# A nanobody against a Legionella anti-anti-sigma factor

The target is a putative anti-sigma-B factor antagonist from Legionella: MTDFVFEPAERMTFATVDADRKRLSSFYRSAAQQGSITINLEKVQHCDSAGLALLIEAKRLARQFNRTCKITGMSRQLAALAEFCRVSNLLAND

The starting binder is a nanobody: EVQLVESGGGLVQAGGSLRLSCAASGSTSSVDESRWYRQAPGKQRELVASIASGGSTAYVDSVKGRFTISRDNAENTLYLQMNSLKPEDTAVYYCWDERKGKPPKSYWGQGTQVTVSS

This is the structural model for those sequences.
Amino acid sequence: MTDFVFEPAERMTFATVDADRKRLSSFYRSAAQQGSITINLEKVQHCDSAGLALLIEAKRLARQFNRTCKITGMSRQLAALAEFCRVSNLLAND
Amino acid sequence: EVQLVESGGGLVQAGGSLRLSCAASGSTSSVDESRWYRQAPGKQRELVASIASGGSTAYVDSVKGRFTISRDNAENTLYLQMNSLKPEDTAVYYCWDERKGKPPKSYWGQGTQVTVSS
Repeated sequence: MTDFVFEPAERMTFATVDADRKRLSSFYRSAAQQGSITINLEKVQHCDSAGLALLIEAKRLARQFNRTCKITGMSRQLAALAEFCRVSNLLAND
Repeated sequence: EVQLVESGGGLVQAGGSLRLSCAASGSTSSVDESRWYRQAPGKQRELVASIASGGSTAYVDSVKGRFTISRDNAENTLYLQMNSLKPEDTAVYYCWDERKGKPPKSYWGQGTQVTVSS
């Protein structure tokens, strides 16, 4: 069982999230790896609703593949955006 | 055709550092993703770290905080900075990249040995 830490770059926005989505999907689809993924947001400086959707999708994929997804390093600004969009509970760690 | 050549491996004491390089030649196509893998004797090859063209990274948890993947696009070179090395890090390290194209193509290096003594 192999655990990974995923670190998005400075921008998690409509213009940038497709590449991150492909990489996260690839990690979850690997049948040989049943570890968890930690998404560390320490480097993220810009996030919009597409960035939030990426994080929600990461949580959904983890449940689909019976794995754990942990989100760390969320800035106050990002947490406020999640609360404004009413998705904070979807991003909560178990 | 792209050729990947690793360098920087060697013998180092536990607690030490090494910097691996992977130089690419033979193509100007854009890199979509680069990875370092390793294979210890008697074990399967495992992913160690990756970096996408947009700069996002991923690490296996056992090396997070000790290893740093980076890429110099101007030099077409992938790096792995390995700090606080442990005997468990002993393996042949391989670079891999995927280049944009129709279809995308991926390439492997030949590998470089890293040996960490206690």

The site joins a target strand, F4 to E7, to a helical face bearing D20, R23, L24 and F27. The binder's T57, Y59 and D61 make backbone hydrogen bonds along the strand and its preceding loop, while E33, S50, A52 and S56 gather around target R23.

All structures and binding outcomes here come from computation, not experiment. Numbering is sequential along each chain, with no antibody scheme, and residues are the binder's unless marked as the target's. Each variant is compared with the parent, the best design so far, and its mutations are kept only if it is predicted to bind better.

## CDR2 against the helix and strand

Problem: A52 rests on target R23, G54 grazes target A9, and A58 sits against target F6 and F27. Which way does binding move with A52R, G54F and A58Y?

Solution: Sharply downward, in the prediction, and no reliable pose emerges. Three large side chains may crowd the interface, with R52 also bringing positive charge toward target R23.

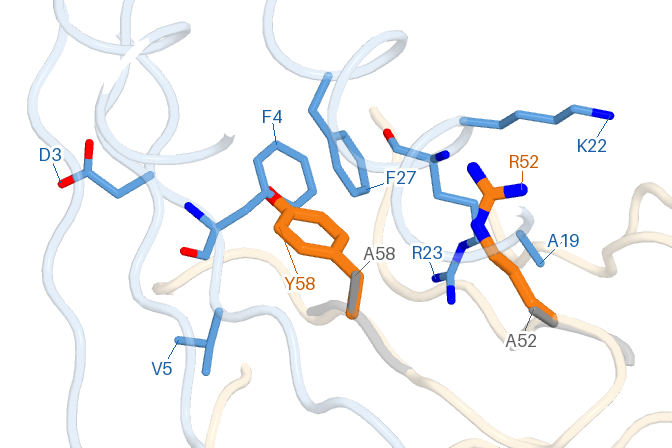
A58Y and A52R overlaid on the parent's pose near target F4, R23 and F27, with old side chains gray, new ones orange and target residues blue. The close-ups each come from a single predicted structure, whose polar contacts are dashed; the description keeps to bonds found in a majority of the models.

Problem: S56 touches target P8 and hydrogen-bonds to target D20 and R23, while T57 bonds to target E7. How does G54L, S56Y, T57Y fare?

Solution: It is predicted to fare far worse, with no trustworthy placement. Tyrosine probably cannot put its hydroxyl where the short serine does, though the other mutations may contribute.

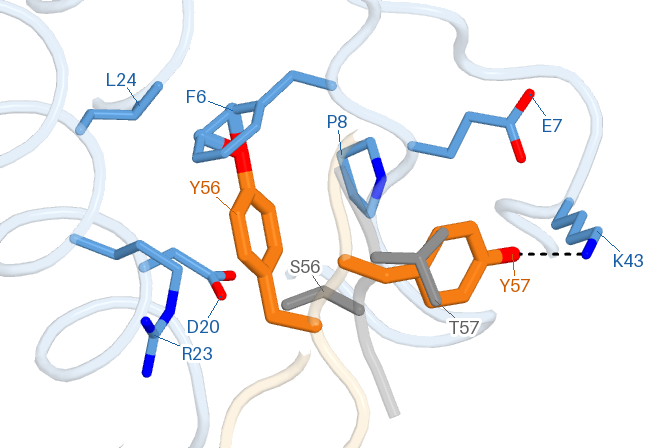
S56Y and T57Y near target E7, P8, D20 and R23.

Problem: A52 lies on target R23, whereas P103 and P104 in CDR3 make no lasting contact. Is the binder worse after A52S, P103I and P104S?

Solution: Yes, it is expected to bind much worse. S52 still touches target R23, but S56 loses a hydrogen bond to that arginine. Removing the prolines might also loosen CDR3.

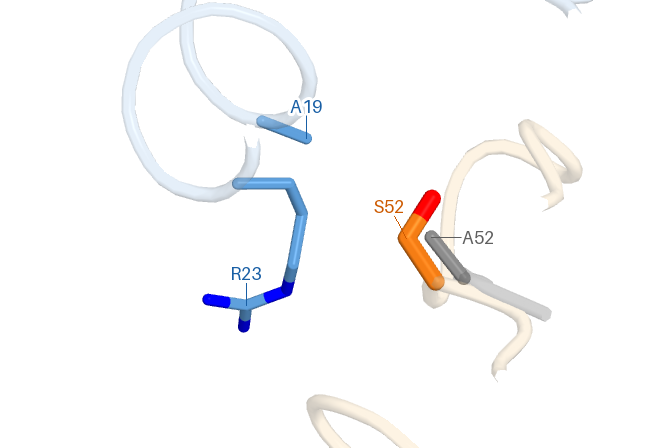
A52S beside target A19 and R23.

Problem: S50 and S56 both hydrogen-bond to target R23, which I51 only brushes. Do S50K, I51L and S56G tighten or loosen binding?

Solution: They loosen it greatly, by the model's account, leaving the pose uncertain. Two hydroxyl partners of the arginine vanish, and lysine may repel it.

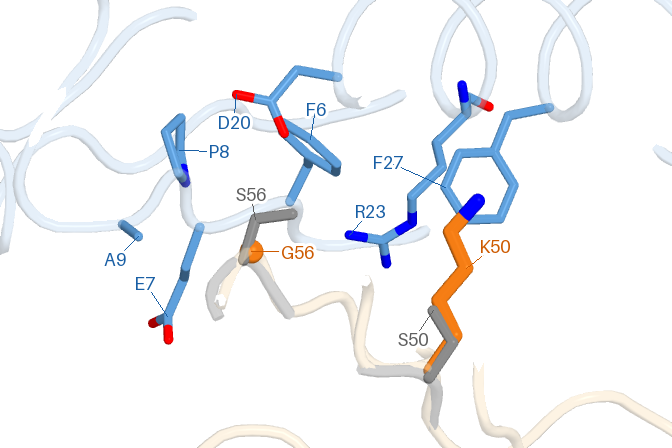
S56G and S50K overlaid on the parent's pose near target D20 and R23.

Problem: S50 and A52 meet target R23, and A58 meets target F6 and F27. Is S50W, A52E, A58E an improvement or a regression?

Solution: A large predicted regression, without a dependable pose. Glutamate at 52 could in principle pair with the arginine, but W50 is bulky and E58 would likely bury a charge against aromatic rings.

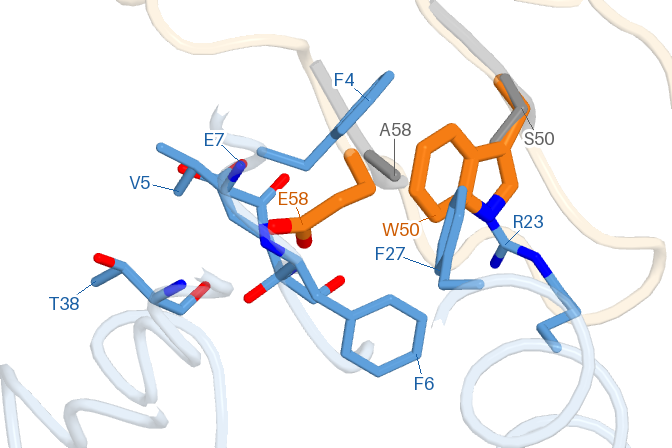
S50W and A58E overlaid on the parent's pose near target F6, R23 and F27.

## The aromatic patch and the surrounding loops

Problem: A58 touches target F6 and F27, while D32 and E98 have no steady partner. What is the verdict on D32L, A58M and E98L?

Solution: Favourable: computed binding improves, and this becomes the parent. M58 packs against target F4 and F6, and S56 now reaches F6 too. Flexible, nonpolar methionine plausibly fits among the rings, although the two leucines, which make no steady contact, may share the credit.

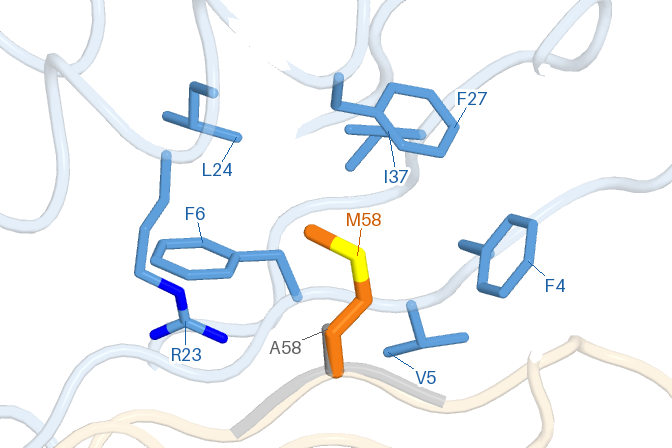
A58M among target F4, F6 and F27.

Problem: A52 contacts target R23, while S29 and P104 have no stable contacts. In which direction do S29L, A52S and P104L shift binding?

Solution: Downward: predicted binding deteriorates. S52 keeps the packing and even adds a hydrogen bond to target R23, so the contacts do not explain the loss.

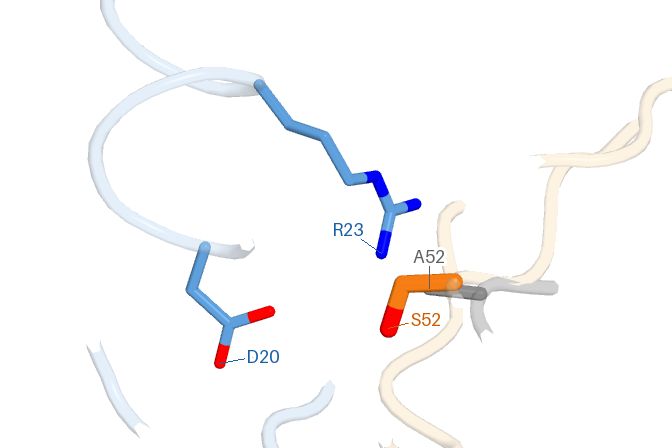
A52S near target D20 and R23.

Problem: A52 lies on target R23, S56 bonds to target D20 and R23, and M58 touches target F4 and F6. How does A52S, S56V, M58L compare?

Solution: It fares far worse in the model, which finds no convincing pose. Valine lacks serine's hydroxyl, and branched leucine may fit less readily than methionine.

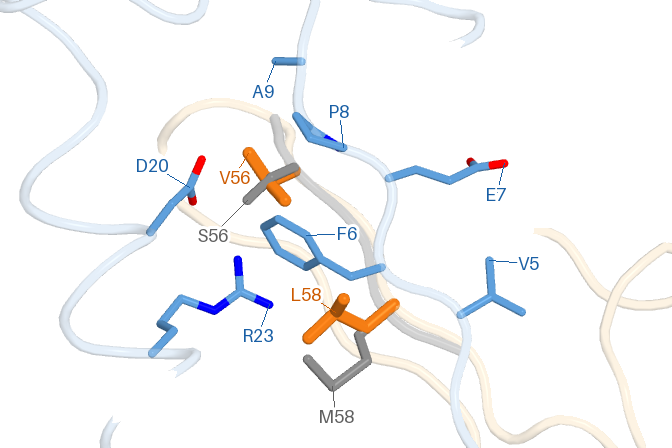
S56V and M58L overlaid on the parent's pose near target F6, D20 and R23.

## The strand edge and its neighbours

Problem: Y59 pairs its backbone with target V5, while S34 and K105 make no steady contact. Is the binder worse after S34T, Y59K and K105S?

Solution: No, it is predicted to bind better, and it becomes the parent. K59 keeps the backbone bond, and T34 and S105 gain no partner. Lysine may suit the neighbourhood of acidic target E7, but no new salt bridge accounts for the gain.

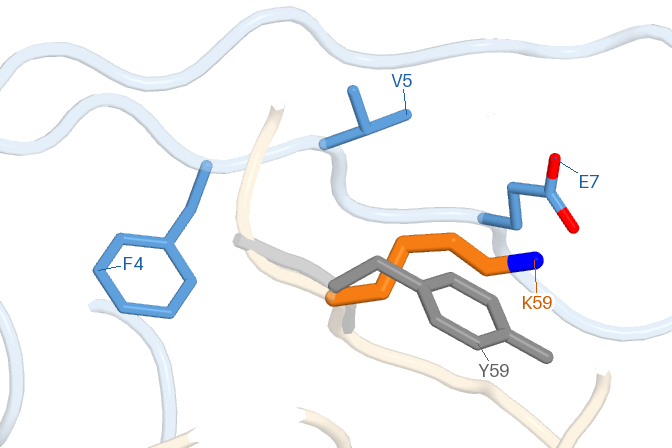
Y59K beside target F4, V5 and E7.

Problem: K59 bonds to the backbone of target V5, while K100 and P104 have no lasting contacts. With K59Y, K100E and P104S, is binding tightened or loosened?

Solution: Loosened, by the look of the prediction. The backbone bond survives, and target E7 even gains a hydrogen bond from T57 and a salt bridge from K64. The cause is unclear, though the binder does become more negative.

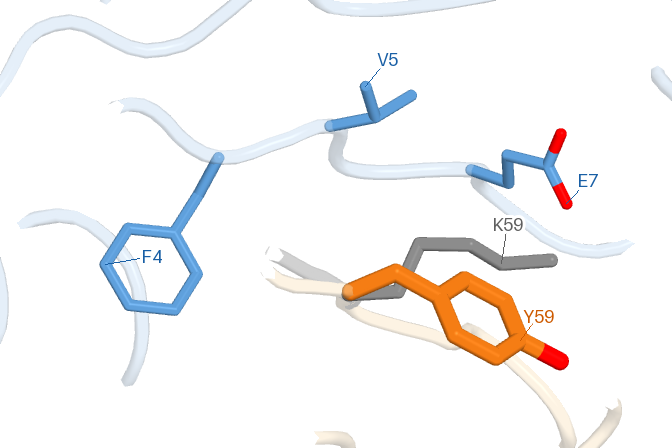
K59Y beside target F4, V5 and E7.

Problem: G54 grazes target A9, M58 now contacts target F4, F6 and F27, and K59 pairs with target V5. Do G54H, M58A and K59Y bring improvement or regression?

Solution: A modelled regression. H54 touches target T16 and bonds to target D20, among other new contacts. But A58 no longer reaches target F4, and S56 loses its contact with target F6 and its backbone bond to target R23. These losses may outweigh the additions.

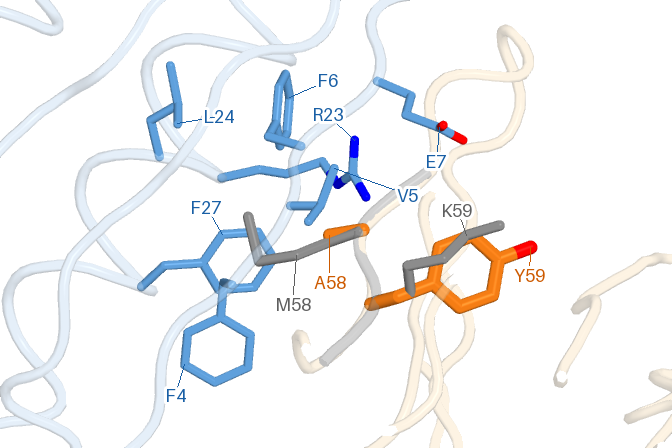
M58A and K59Y near target F4, V5, F6 and F27.

Problem: G54 and G55 skim target A9, and S56 bonds to target D20 and R23. What is the verdict on G54S, G55A and S56D?

Solution: Very unfavourable, with much weaker predicted binding. D56 bonds to the backbone of target A9, and K59 bridges to target E7, but D56 also sits close to negative target D20. Repulsion there is a likely cost, and replacing the glycines may strain the turn.

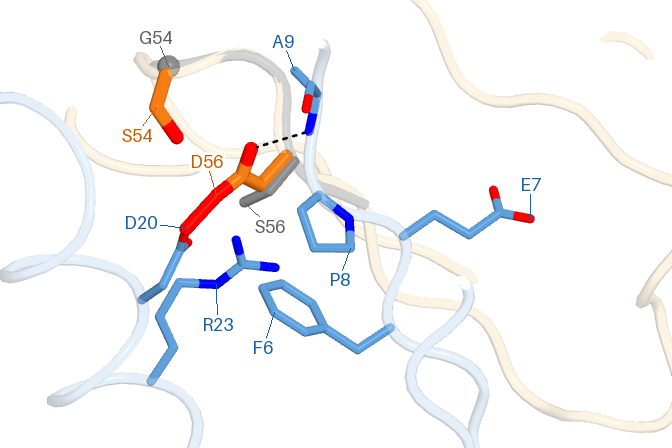
S56D and G54S near target P8, A9, D20 and R23.

Problem: S29 has no steady partner, A52 rests on target R23, and K59 pairs with target V5. Where does binding go with S29L, A52S and K59Y?

Solution: Steeply downward, as computed. Both contacts persist, and T57 and K64 add bonds to target E7, so the interface offers no evident explanation.

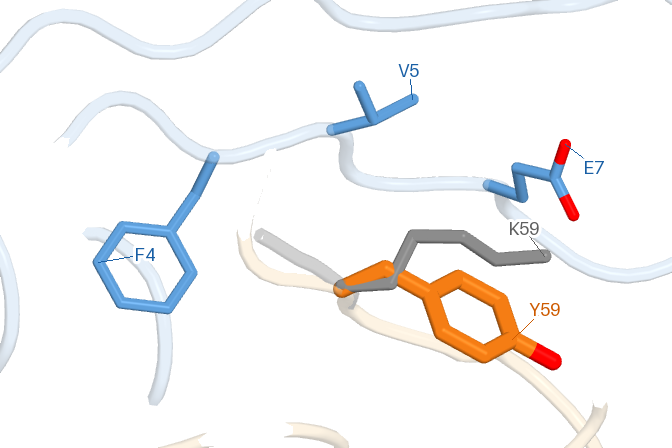
K59Y alongside target V5 and E7.

Problem: Starting from those same contacts at 52 and 59, and no steady one at K100, how does A52S, K59Y, K100E fare?

Solution: Far worse, the model predicts. S52 only brushes target D20 and R23, although K64 gains a salt bridge to target E7. Serine has now accompanied a loss at 52 whether or not it holds the arginine, hinting that alanine's plain methyl suits the position better.

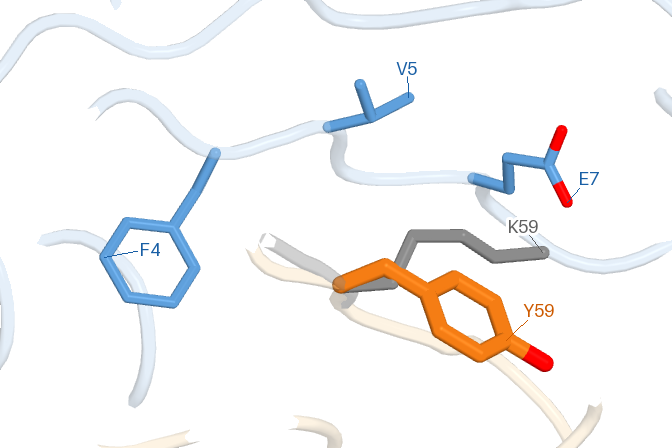
K59Y next to target F4, V5 and E7.

## The arginine cluster and the strand together

Problem: S50 bonds to target R23, S56 to target D20 and R23, and T57 to the backbone of target E7. Is the binder worse after S50N, S56Y and T57S?

Solution: Yes, far worse in the prediction, with no credible pose. N50 and S57 remain polar and fairly small, making the bulky Y56 the likeliest suspect.

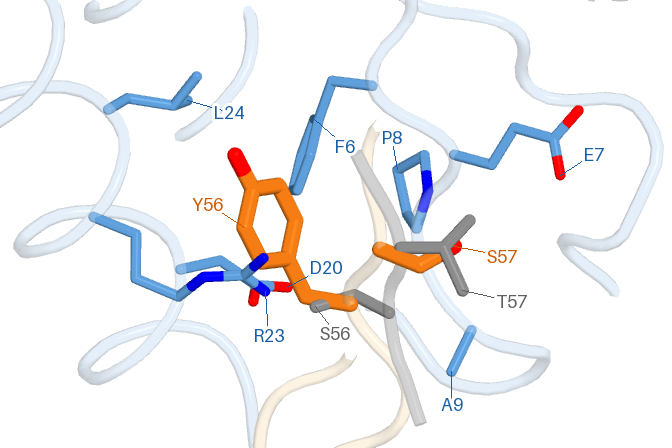
S56Y and T57S overlaid on the parent's pose near target E7, D20 and R23.

Problem: S30 and K100 make no lasting contact, and K59 pairs with target V5. Do S30D, K59Y and K100E tighten or loosen binding?

Solution: They are predicted to loosen it. Y59 keeps the pairing, and T57 and K64 again gain bonds to target E7. Added negative charge may be unwelcome near the target's acidic residues, but no direct contact shows this.

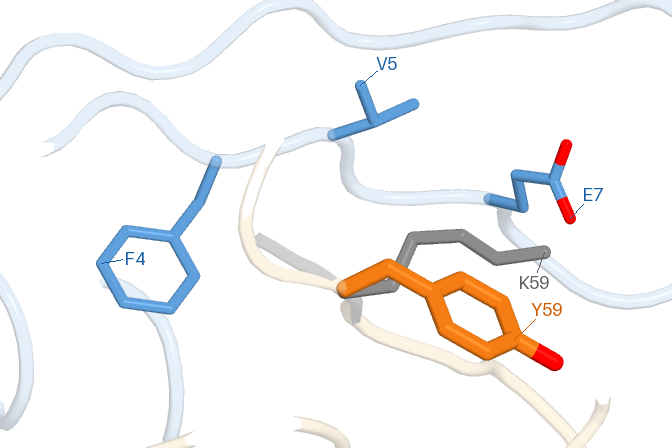
K59Y along the target strand at F4, V5 and E7.

Problem: E33 forms a salt bridge with target R23, A52 rests on the same arginine, and T57 pairs with target E7. Is E33N, A52G, T57I an improvement or a regression?

Solution: A computed regression. N33 loses contact and G52 scarcely reaches the arginine, while I57 preserves the backbone bond. M58 reaches target I37 and K59 bridges to target E7, apparently too little to repay the weaker hold on R23.

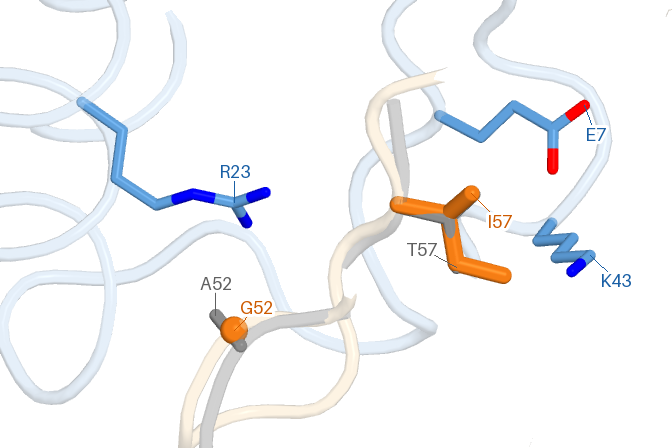
T57I and A52G near target E7 and R23.

Problem: A52 touches target R23, G55 skims target A9, and S56 links target D20 and R23. What is the verdict on A52L, G55S and S56G?

Solution: Strongly unfavourable in the model, and the pose is unresolved. Leucine may crowd the arginine, while glycine removes the hydroxyl at 56. Since smaller and larger replacements there both accompany steep losses, serine's particular reach probably matters.

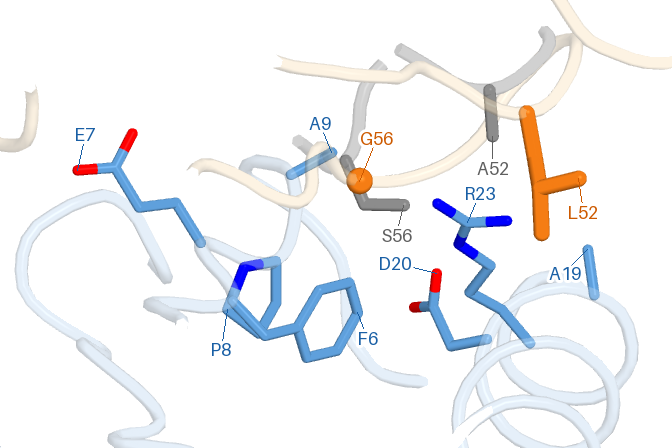
S56G and A52L overlaid on the parent's pose near target A19, D20 and R23.

Problem: A52 lies on target R23, while T57 and K59 pair with target E7 and V5. Which way does binding move with A52V, T57Y and K59R?

Solution: Downward, according to the prediction. Both backbone bonds hold, R59 bridges to target E7, and V52 also touches target A19. However, S56 loses its bonds to target R23, M58 leaves target F4, and the binder's R35 approaches the like-charged R23. The added bulk may be displacing the arginine from its partners.

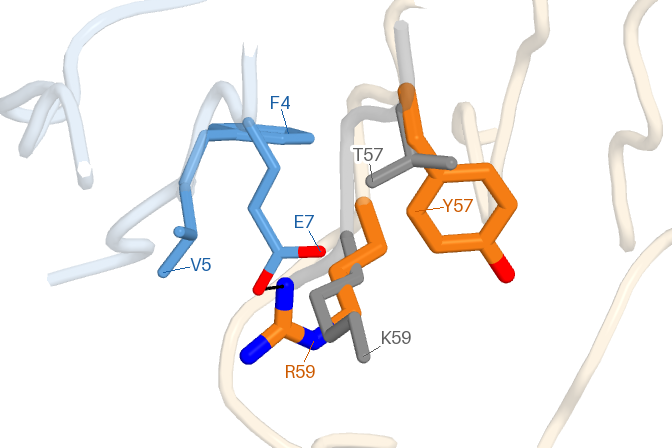
K59R and T57Y beside target F4, V5 and E7.

## What this target wants

The best design carries D32L, S34T, A58M, Y59K, E98L and K105S. It has a confidently modelled interface and is predicted to bind far better than the start: EVQLVESGGGLVQAGGSLRLSCAASGSTSSVLETRWYRQAPGKQRELVASIASGGSTMKVDSVKGRFTISRDNAENTLYLQMNSLKPEDTAVYYCWDLRKGKPPSSYWGQGTQVTVSS

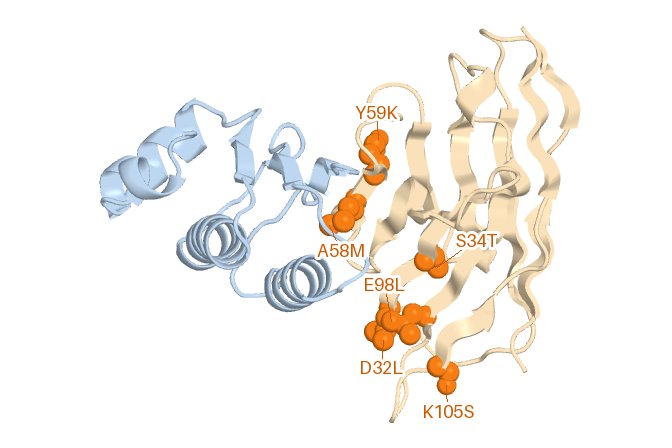
The whole final complex, with the target pale blue, the binder pale orange and side chains that differ from the start as orange spheres.

The predictions favor small, well-placed partners around target R23: acidic E33, a hydroxyl at S50, a methyl at A52, and S56 linking R23 to target D20. Every variant that replaces S56 is predicted to bind far worse, and none that replaces A52 improves, although these mutations always come with others.

Along the strand, they favor backbone pairing from positions 57, 59 and 61 to target E7, V5 and D3, supported by packing from L47, V60 and K64. Flexible, nonpolar M58 suits target F4, F6 and F27. Lysine appears preferable to tyrosine at 59, though that mutation is never tested alone.

The predictions argue against bulk or positive charge beside target R23, an acid beside target D20, and charge in the aromatic patch. Extra bonds to target E7 repeatedly appear in variants predicted to bind worse, so they are no substitute for keeping the arginine cluster and aromatic packing intact.